# Side-chain replacements in a nanobody against a DNA repair methyltransferase

Our starting design was a nanobody of 121 residues, and how it sat on its target was uncertain, because the model could not place it with confidence. That target was methylated-DNA--[protein]-cysteine S-methyltransferase from Gammaproteobacteria, possibly just one domain of it. Nobody measured binding here; every structure and outcome was computed.

Here is the target: MDDEFAQQLYAWLAQVPAGHVVTYGQLAALIGRPQGARWVGHRLSRLPPGSGLPWHRVVNASGRSSLPLDKGGSNRQLRLLQREGVVATAGRVSLKRYRWQP

And here is the starting nanobody: EVQLVESGGGLVQPGGSLTLSCAASGSTSRILMMAWYRQAPGKKRELVAGIFSRGVTIYMDSVKGRFTISRDNAKNSVYLQMNSLRAEDTAVYYCTALARIPGRLRLIIYWGQGTLVTVSS

Here is the predicted structure of the unmutated complex.
């Protein structure tokens, strides 16, 4: 595992502004691992609760939550996004409208 | 620019303890995360522990319960308390700071010079 990529991932994630989203693949490309979307997803799933990183601003390539619905994780993510002005329709966030382009 | 100066390395017996210190100076207000890496001879560098600007910490599995990272904001310093040291912890330890470049979203990792920790009977 390349832990330098993890440190860069956390720093890029911290910079995603409210009202915007990024995809796992976008974060992978930003850290120099463009094929690493699964690795990004795995690494973010290991973040401690209360880290203060805006994990809720990360969605999959279809604009949907990858969090399990049965634990309320997807609903919580979408609610946090809605508070920031990011509206989902039928569980989908428009990447055309909301994707952060740094 | 950010400068990082490590101290506290040395020779210690297995089971012993050591505290590493890292003082940051320069443009420290842009630091998002500070971390300790280590590199043993013939091995890749690996992240040991990190601390975010909000005080949340992360650790490699092999050091959890033995190492503690902490920060003194007044001194712009980060510490690594290493307990129950093992021969496998022998490495050069590097302090790092991940920071924004002024006026841009680009990020950079600043590295200290390294401090050697040797765990040996």
């Amino acid at each position: 595992m390349d832990d330098e990529f993890a440190q860069q991932l956390y720093a890029w994630l911290a910079q995603v502004p409210a009202g915007h989203v990024v995809t796992y693949g976008q974060l992978a490309a930003l850290i120099g691992r463009p094929q690493g979307a699964r690795w990004v997803g795995h690494r973010l799933s290991r973040l401690p609760p209360g880290s203060g990183l805006p994990w809720h601003r990360v969605v999959n390539a279809s604009g949907r939550s990858s969090l399990p619905l049965d634990k309320g994780g997807s609903n919580r993510q979408l609610r946090l996004l809605q508070r920031e002005g990011v509206v989902a329709t039928a569980g989908r966030v428009s990447l055309k409208r909301y994707r952060w382009q740094p | 620019e950010v400068q990082l100066v490590e101290s506290g390395g040395g020779l210690v017996q297995p089971g012993g303890s050591l505290t590493l210190s890292c003082a940051a100076s320069g443009s420290t207000s842009r630091i998002l995360m500070m971390a300790w890496y280590r590199q043993a001879p013939g091995k890749k560098r690996e992240l040991v522990a990190g601390i975010f600007s909000r005080g949340v910490t992360i650790y490699m599995d092999s050091v959890k319960g033995r190492f503690t990272i902490s920060r003194d904001n007044a001194k712009n310093s980060v510490y690594l308390q290493m307990n129950s040291l093992r021969a496998e912890d022998t490495a050069v330890y590097y302090c790092t700071a991940l920071a924004r470049i002024p006026g841009r979203l680009r990020l950079i990792i600043y590295w200290g010079q390294g401090t050697l920790v040797t765990v040996s009977s």

I'll number each chain sequentially, without an antibody numbering scheme. Each candidate was built on the running best and compared with it.

## L105E

Let's begin in the binder's CDR3 loop, where L105E exchanged a leucine with unknown contacts for glutamate. The model said this weakened the interface. The placement remained uncertain, so I can't offer a structural reason.

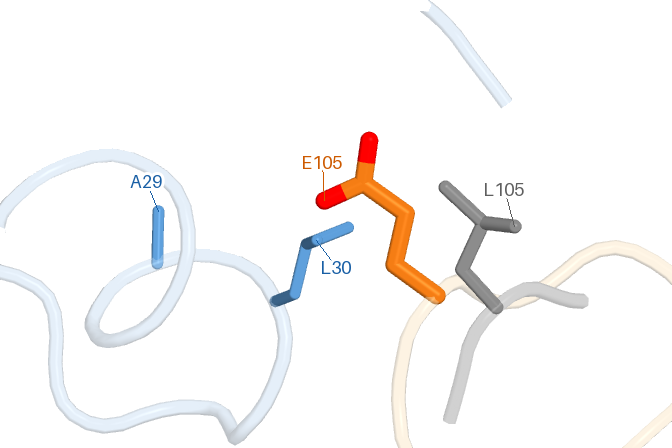
L105E near target A29 and L30, with the old binder overlaid on the new pose, the old side chain gray, the new one orange and target residues blue. Throughout, dashed lines are the polar contacts of just the one model drawn; some don't hold up in repeat predictions, and the text doesn't count them.

## L32R/R100Q/L107I

This candidate added a charge in CDR1, removed one in CDR3 and reshaped a CDR3 leucine, all at positions with no established partners. Here's what that did: it lowered predicted affinity. There was still no reliable pose, and the three effects could not be separated.

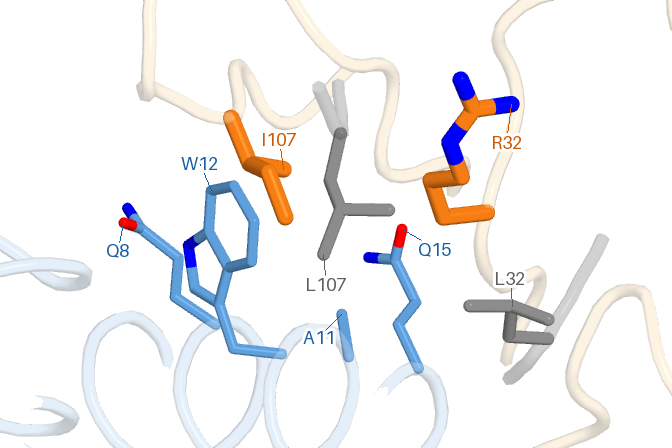
L107I and L32R with target Q8, A11, W12 and Q15.

## L32F/M33F/I109V

Next, two aromatic rings went into CDR1 and a CDR3 isoleucine became valine, again with the original contacts unknown. Against the running best, this candidate likely lost on predicted binding. Without a trustworthy placement, we couldn't tell whether the added bulk was responsible.

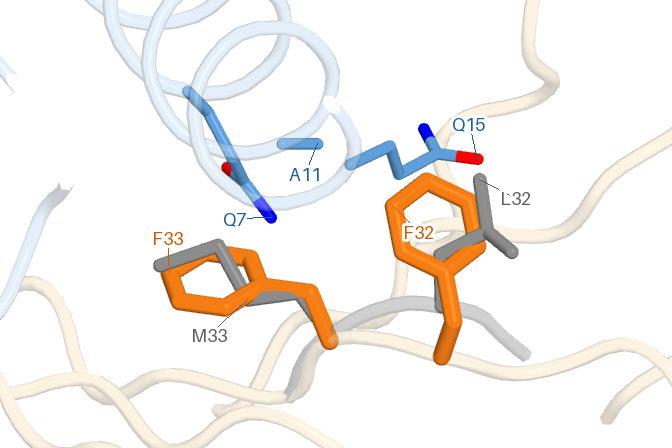
L32F and M33F near target Q7, A11 and Q15, with the old binder overlaid.

## L105H

Back at binder L105, whose partners were unresolved, came the polar ring of histidine. Predicted affinity turned out about unchanged, and the starting design stayed. Histidine seemed better tolerated than glutamate, though no dependable pose showed why.

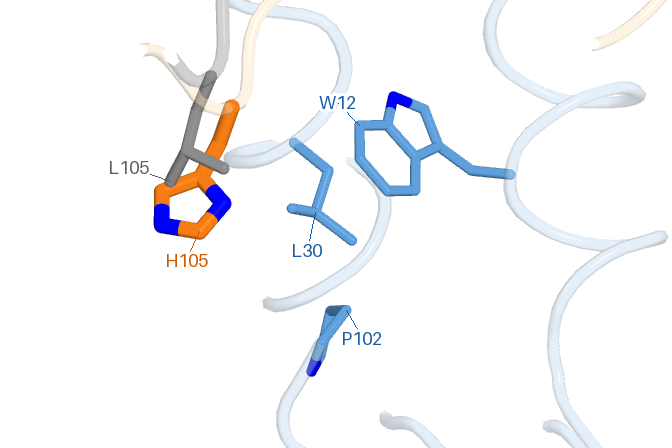
L105H near target W12, L30 and P102, with the old binder overlaid.

## L98E

L98E put a negative charge in place of another CDR3 leucine with unknown contacts. The model suggested that this left affinity lower than before. The complex was again too uncertain to explain the result.

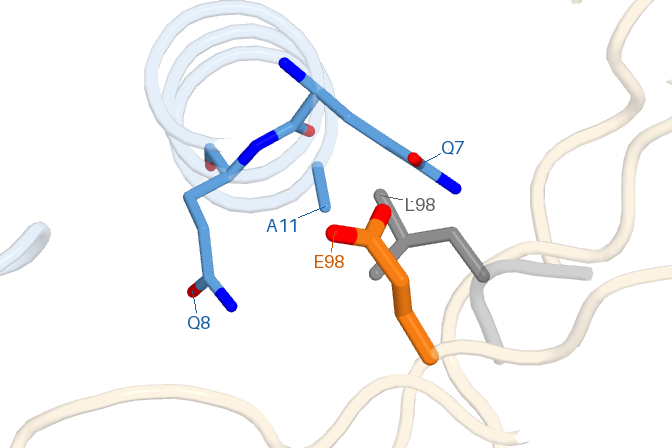
L98E with target Q7, Q8 and A11.

## V56I/I58K/L107M

Here CDR2 received an isoleucine and a lysine, and CDR3 a flexible methionine, replacing residues we couldn't yet locate on the target. In this binder, the combination reduced predicted binding. The pose stayed unsettled, leaving the cause open.

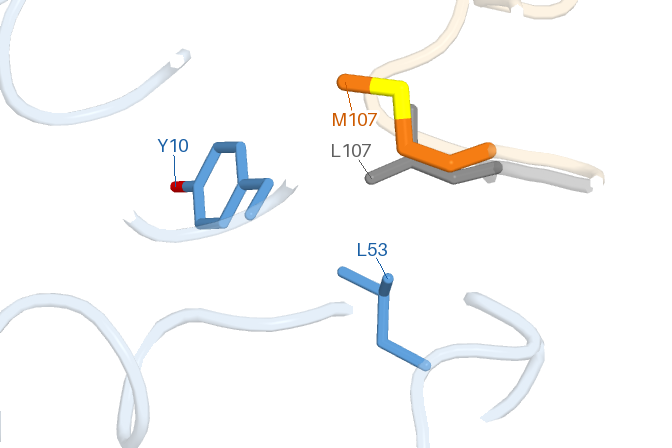
L107M with target Y10 and L53, with the old binder overlaid.

## R54N/Y59L/A99L

This candidate replaced an arginine and a tyrosine in CDR2 and enlarged a CDR3 alanine. None had known contacts. The model said the trio greatly strengthened the interface, and it became the running best.

We now had a credible pose, yet none of the new residues held a steady contact with the target. They may have acted indirectly, by shaping the loops, and I can't credit any one of them.

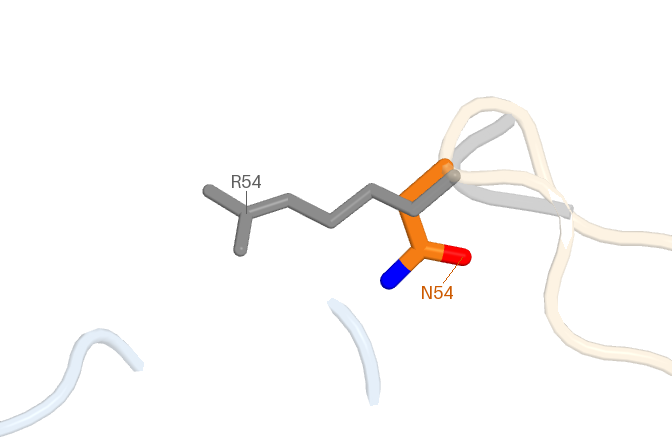
R54N with the old binder overlaid and no target residue close enough to draw.

## R106K

In CDR3, binder R106 had no lasting contact with the target, and lysine preserved its positive charge. Here's what R106K did: it raised predicted affinity, so it was carried forward. The lysine only grazed target W12. Its smaller charged tip may have fitted more easily, but so faint a contact explains little.

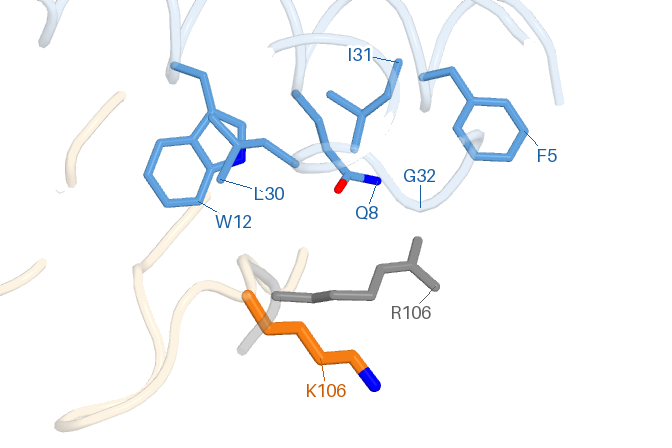
R106K with surrounding target residues, including Q8, W12 and L30.

## L32I/L59G/L105R

Three binder leucines changed together. L32 had rested on target Q15, L59 had brushed P48, and L105 had nestled against W12, L30 and P102. Against the running best, the candidate likely lost on predicted binding.

Binder I32 kept target Q15 and added A11, while G59 made no steady contact. Binder R105 kept target L30 and hydrogen-bonded to the P102 backbone, but left W12. Binder I109 also lost target E4. Putting a charge on a hydrophobic patch may have cost more than the hydrogen bond returned, although glycine could also have loosened CDR2.

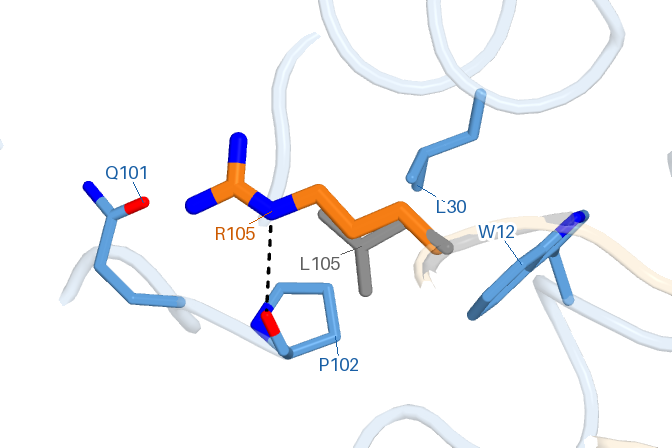
L105R with target W12, L30, Q101 and P102.

## I58Q/L98H/L105I

Before these replacements, binder I58 lay against target Y10, L98 covered target Q7, Q8 and A11, and L105 occupied the patch around target W12. Predicted affinity turned out far lower.

The pose shifted. Binder Q58 hydrogen-bonded to target Q7, H98 had no steady partner, and I105 moved to target G32. Despite some new contacts elsewhere, the binder's framework residue Y37 lost target D3 and E4. My reading is that several nonpolar supports were disturbed at once.

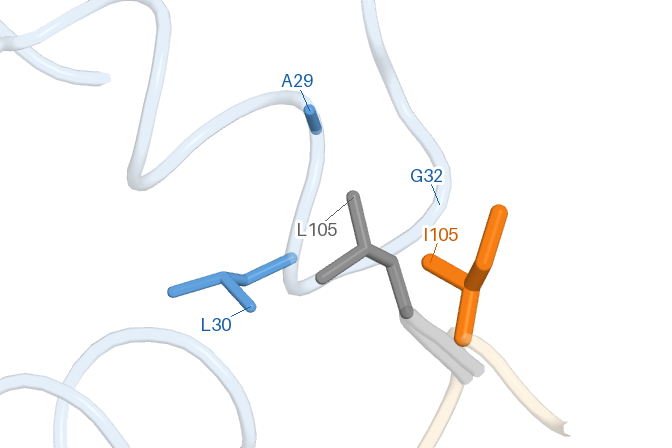
L105I near target A29, L30 and G32, with the old binder overlaid.

## F52Y/T96S/L107T

Binder F52 had spread across target Y10, A11, A14 and L53. Binder T96 had hydrogen-bonded to target Q7, and L107 had leaned on target Q8 and W12. In this binder, making all three more polar sharply reduced predicted binding.

Binder Y52 and T107 formed hydrogen bonds to target Q7 and Q8, respectively. But Y52 left target A14 and L53, S96 lost its bond, and the pose shifted, taking binder Y37 off target D3 and E4. The new hydrogen bonds apparently couldn't repay the lost fit.

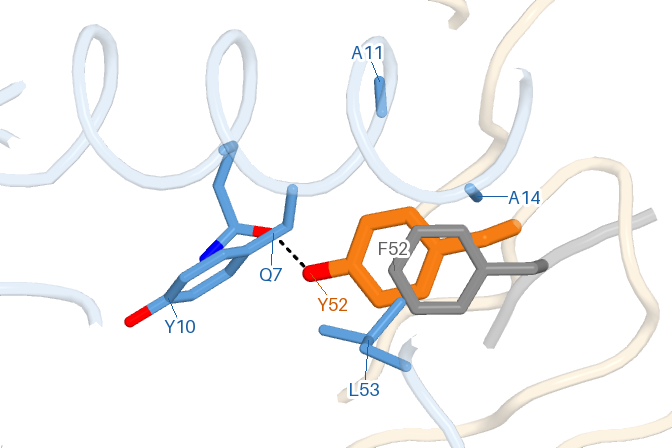
F52Y with target Q7, Y10, A11, A14 and L53.

## L59V

Binder L59, which just skimmed target P48, was shortened to valine. The model suggested that affinity stayed about where it was, and leucine was retained. Valine made no steady contact, so that light touch probably contributed little.

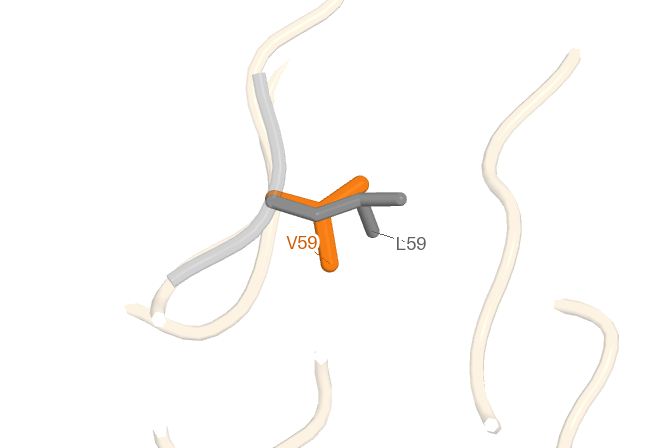
L59V, with no target residue close enough to draw.

## F52I

Now position 52 changed alone, with isoleucine replacing the ring that lay across target Y10, A11, A14 and L53. The model said this strengthened the interface, and F52I joined the running best.

Binder I52 touched only target A14 and L53, but consider its neighbours. Binder M33 gained target Y10 and A35 gained target Q7, although binder L47 lost Y10. A smaller side chain that was still hydrophobic may have let the surrounding surface settle closer to the target helix.

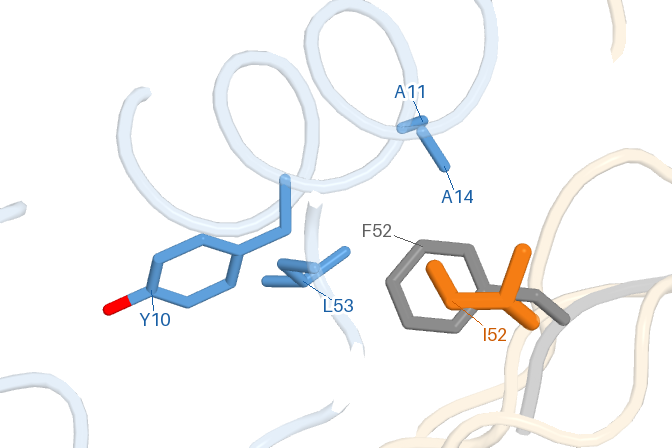
F52I with target Y10, A11, A14 and L53.

## T57I/I58A/L107I

Binder T57 had scarcely reached target S51, I58 had pressed on target Y10, and L107 on target Q8 and W12. Here's what replacing them did: it lowered predicted affinity a great deal.

Binder I57 reached target Y10 and L53, and I107 added target A11, but A58 only brushed target Y10 and P48. Binder R100 gained a hydrogen bond to target Q15, while binder A35, Y37 and I52 lost packing against Q7, D3 and A14, respectively. Moving bulk from position 58 to 57 may have unsettled the fit, though L107I could share the blame.

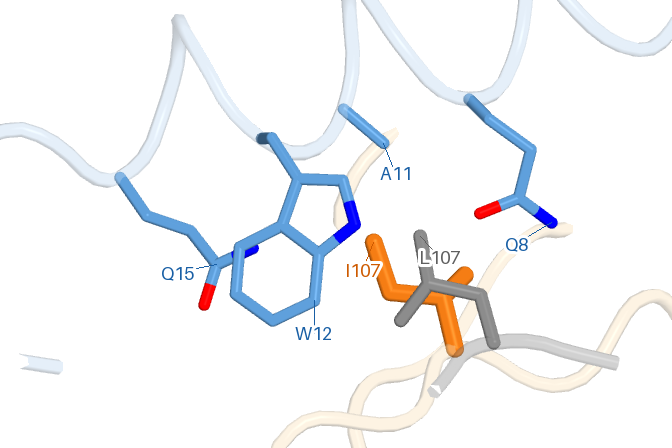
L107I with target Q8, A11, W12 and Q15.

## A35H

In CDR1, the methyl group of binder A35 sat against target Q7, and A35H put a whole ring there. Against the running best, it likely lost on predicted binding, by a wide margin.

Histidine kept that contact and even added a hydrogen bond to Q7, and binder L32 and L47 gained contacts too. However, binder Y37 lost target D3 and E4, including its bond to the D3 backbone. The ring probably acted as a wedge where there was room only for something small.

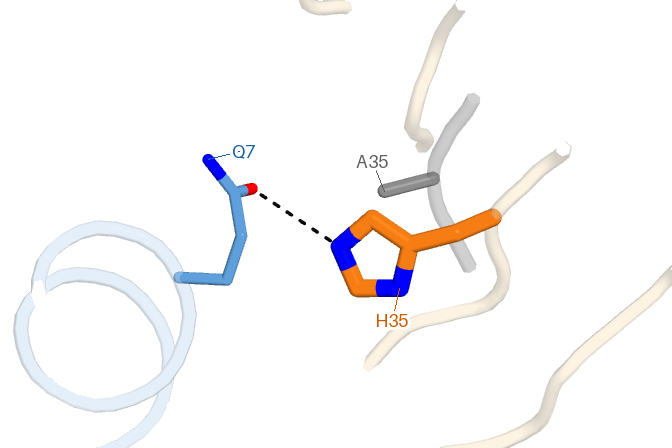
A35H with target Q7.

## V56M

Binder V56 rested on a target loop at G52 and L53, and methionine lengthened it. Predicted affinity turned out essentially unchanged, so valine stayed. Methionine kept the same partners, and binder K64 gained a hydrogen bond to the backbone of target P49. This spot seemed to accept either hydrophobic shape.

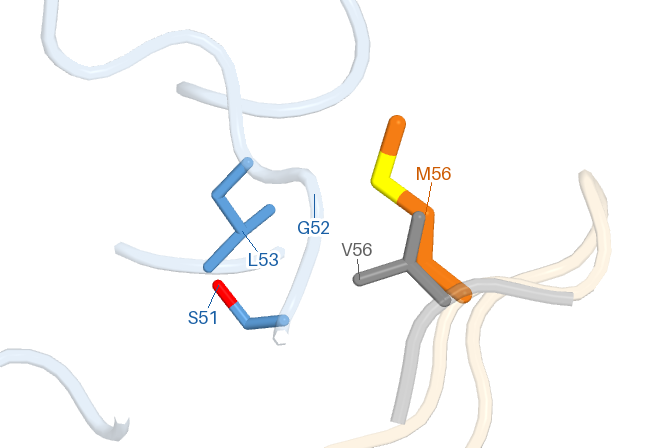
V56M with target S51, G52 and L53.

## L98Q

Binder L98 now lay against target Q7 and Q8, and glutamine brought a polar tip at roughly the same size. The model suggested that this left affinity far lower than before.

Binder Q98 touched the same residues and I52 gained target Y10, but binder A35 lost target Q7 and L107 lost target Q8. Glutamines like these on the target have nonpolar stems, and leucine may have covered them better than an amide that had to shed water without gaining a hydrogen bond to the target. That would also fit the earlier L98E result.

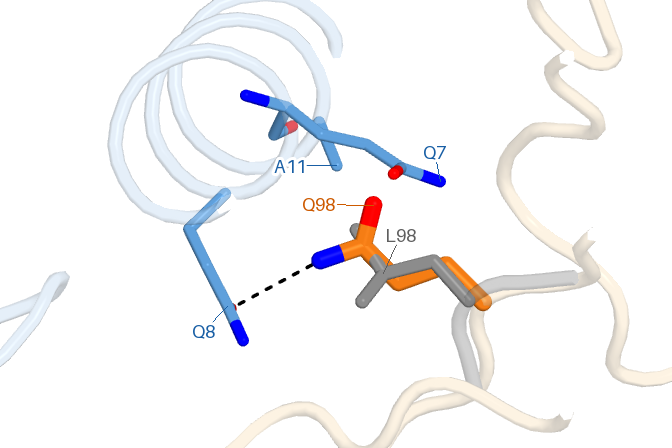
L98Q with target Q7, Q8 and A11.

## I52T/T57A/T96I

Binder I52 had bridged target A14 and L53, T57 had grazed target S51, and T96 had hydrogen-bonded to target Q7. In this binder, the three replacements greatly reduced predicted binding.

Binder T52 kept only target A14, A57 had no steady partner, and I96 touched target Q7 without the hydrogen bond. The backbone of binder L107 gained a bond to target Q8, but binder A35, Y37 and L105 all lost contacts. Reversing the polarity at positions 52 and 96 plausibly hurt, though neither replacement was tested alone.

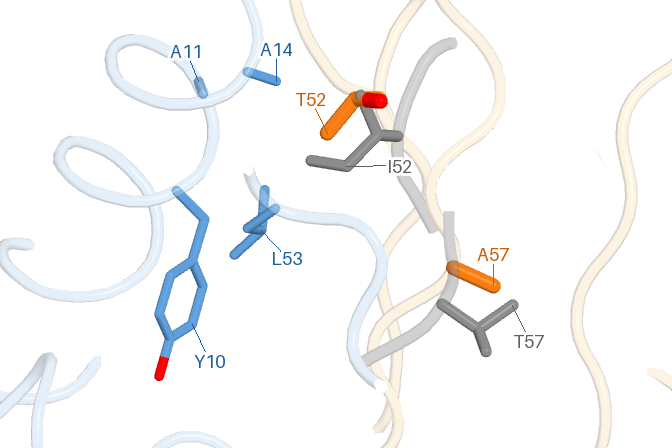
I52T and T57A with target Y10, A11, A14 and L53.

## L32Y/L98T/K106M

Binder L32 had met target Q15, L98 had covered target Q7 and Q8, and K106 had brushed target W12. The model said that replacing them greatly weakened the interface.

Binder Y32 and M106 kept the same partners, while T98 traded leucine's packing for a hydrogen bond to target Q7. Binder I52 and I109 gained contacts, but A35 lost target Q7. I suspect position 98, given the single replacements there, but this candidate couldn't establish that.

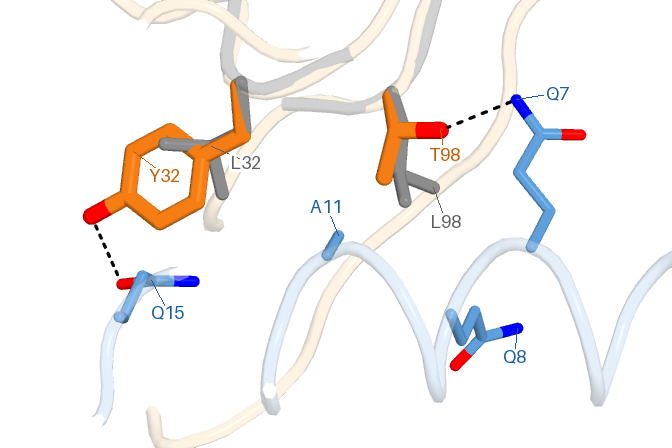
L98T and L32Y with target Q7, Q8, A11 and Q15.

## F52I/R54N/Y59L/A99L/R106K together

The best design overall carried these five replacements. Its predicted binding was far better than the starting design's, and its interface was modelled with confidence.

Here is its sequence: EVQLVESGGGLVQPGGSLTLSCAASGSTSRILMMAWYRQAPGKKRELVAGIISNGVTILMDSVKGRFTISRDNAKNSVYLQMNSLRAEDTAVYYCTALLRIPGRLKLIIYWGQGTLVTVSS

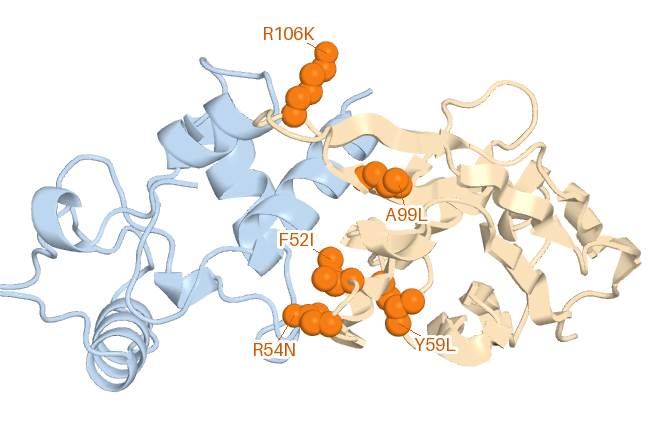
The whole complex, with the target pale blue, the binder pale orange and the side chains of F52I/R54N/Y59L/A99L/R106K as orange spheres.

So what did this target want? The predictions favored a largely hydrophobic binder surface along its helical stretch from D3 to Q15. Binder M33 and L98 covered the area around target Q7, I58 met target Y10, and L32 met target Q15. In CDR3, R100, L105 and L107 gathered around target W12, while in CDR2, I52 and V56 held target L53.

A few polar contacts completed the fit. Binder Y37 and T96 hydrogen-bonded to target Q7, Y37 and the L47 backbone bonded to target D3, and binder D61 formed a salt bridge with target R46. Binder Y37 and W111 also lay against target E4.

For your own designs, the predictions favored a small residue at binder position 35, isoleucine over phenylalanine at 52, and leucine at 98, with some latitude at 56 and 59. They argued against polar side chains at 98, a charge at 105, and anything that pulled Y37 away from the start of the helix. Several candidates gained a hydrogen bond and still fell in predicted binding, so always check what the neighbouring residues gave up.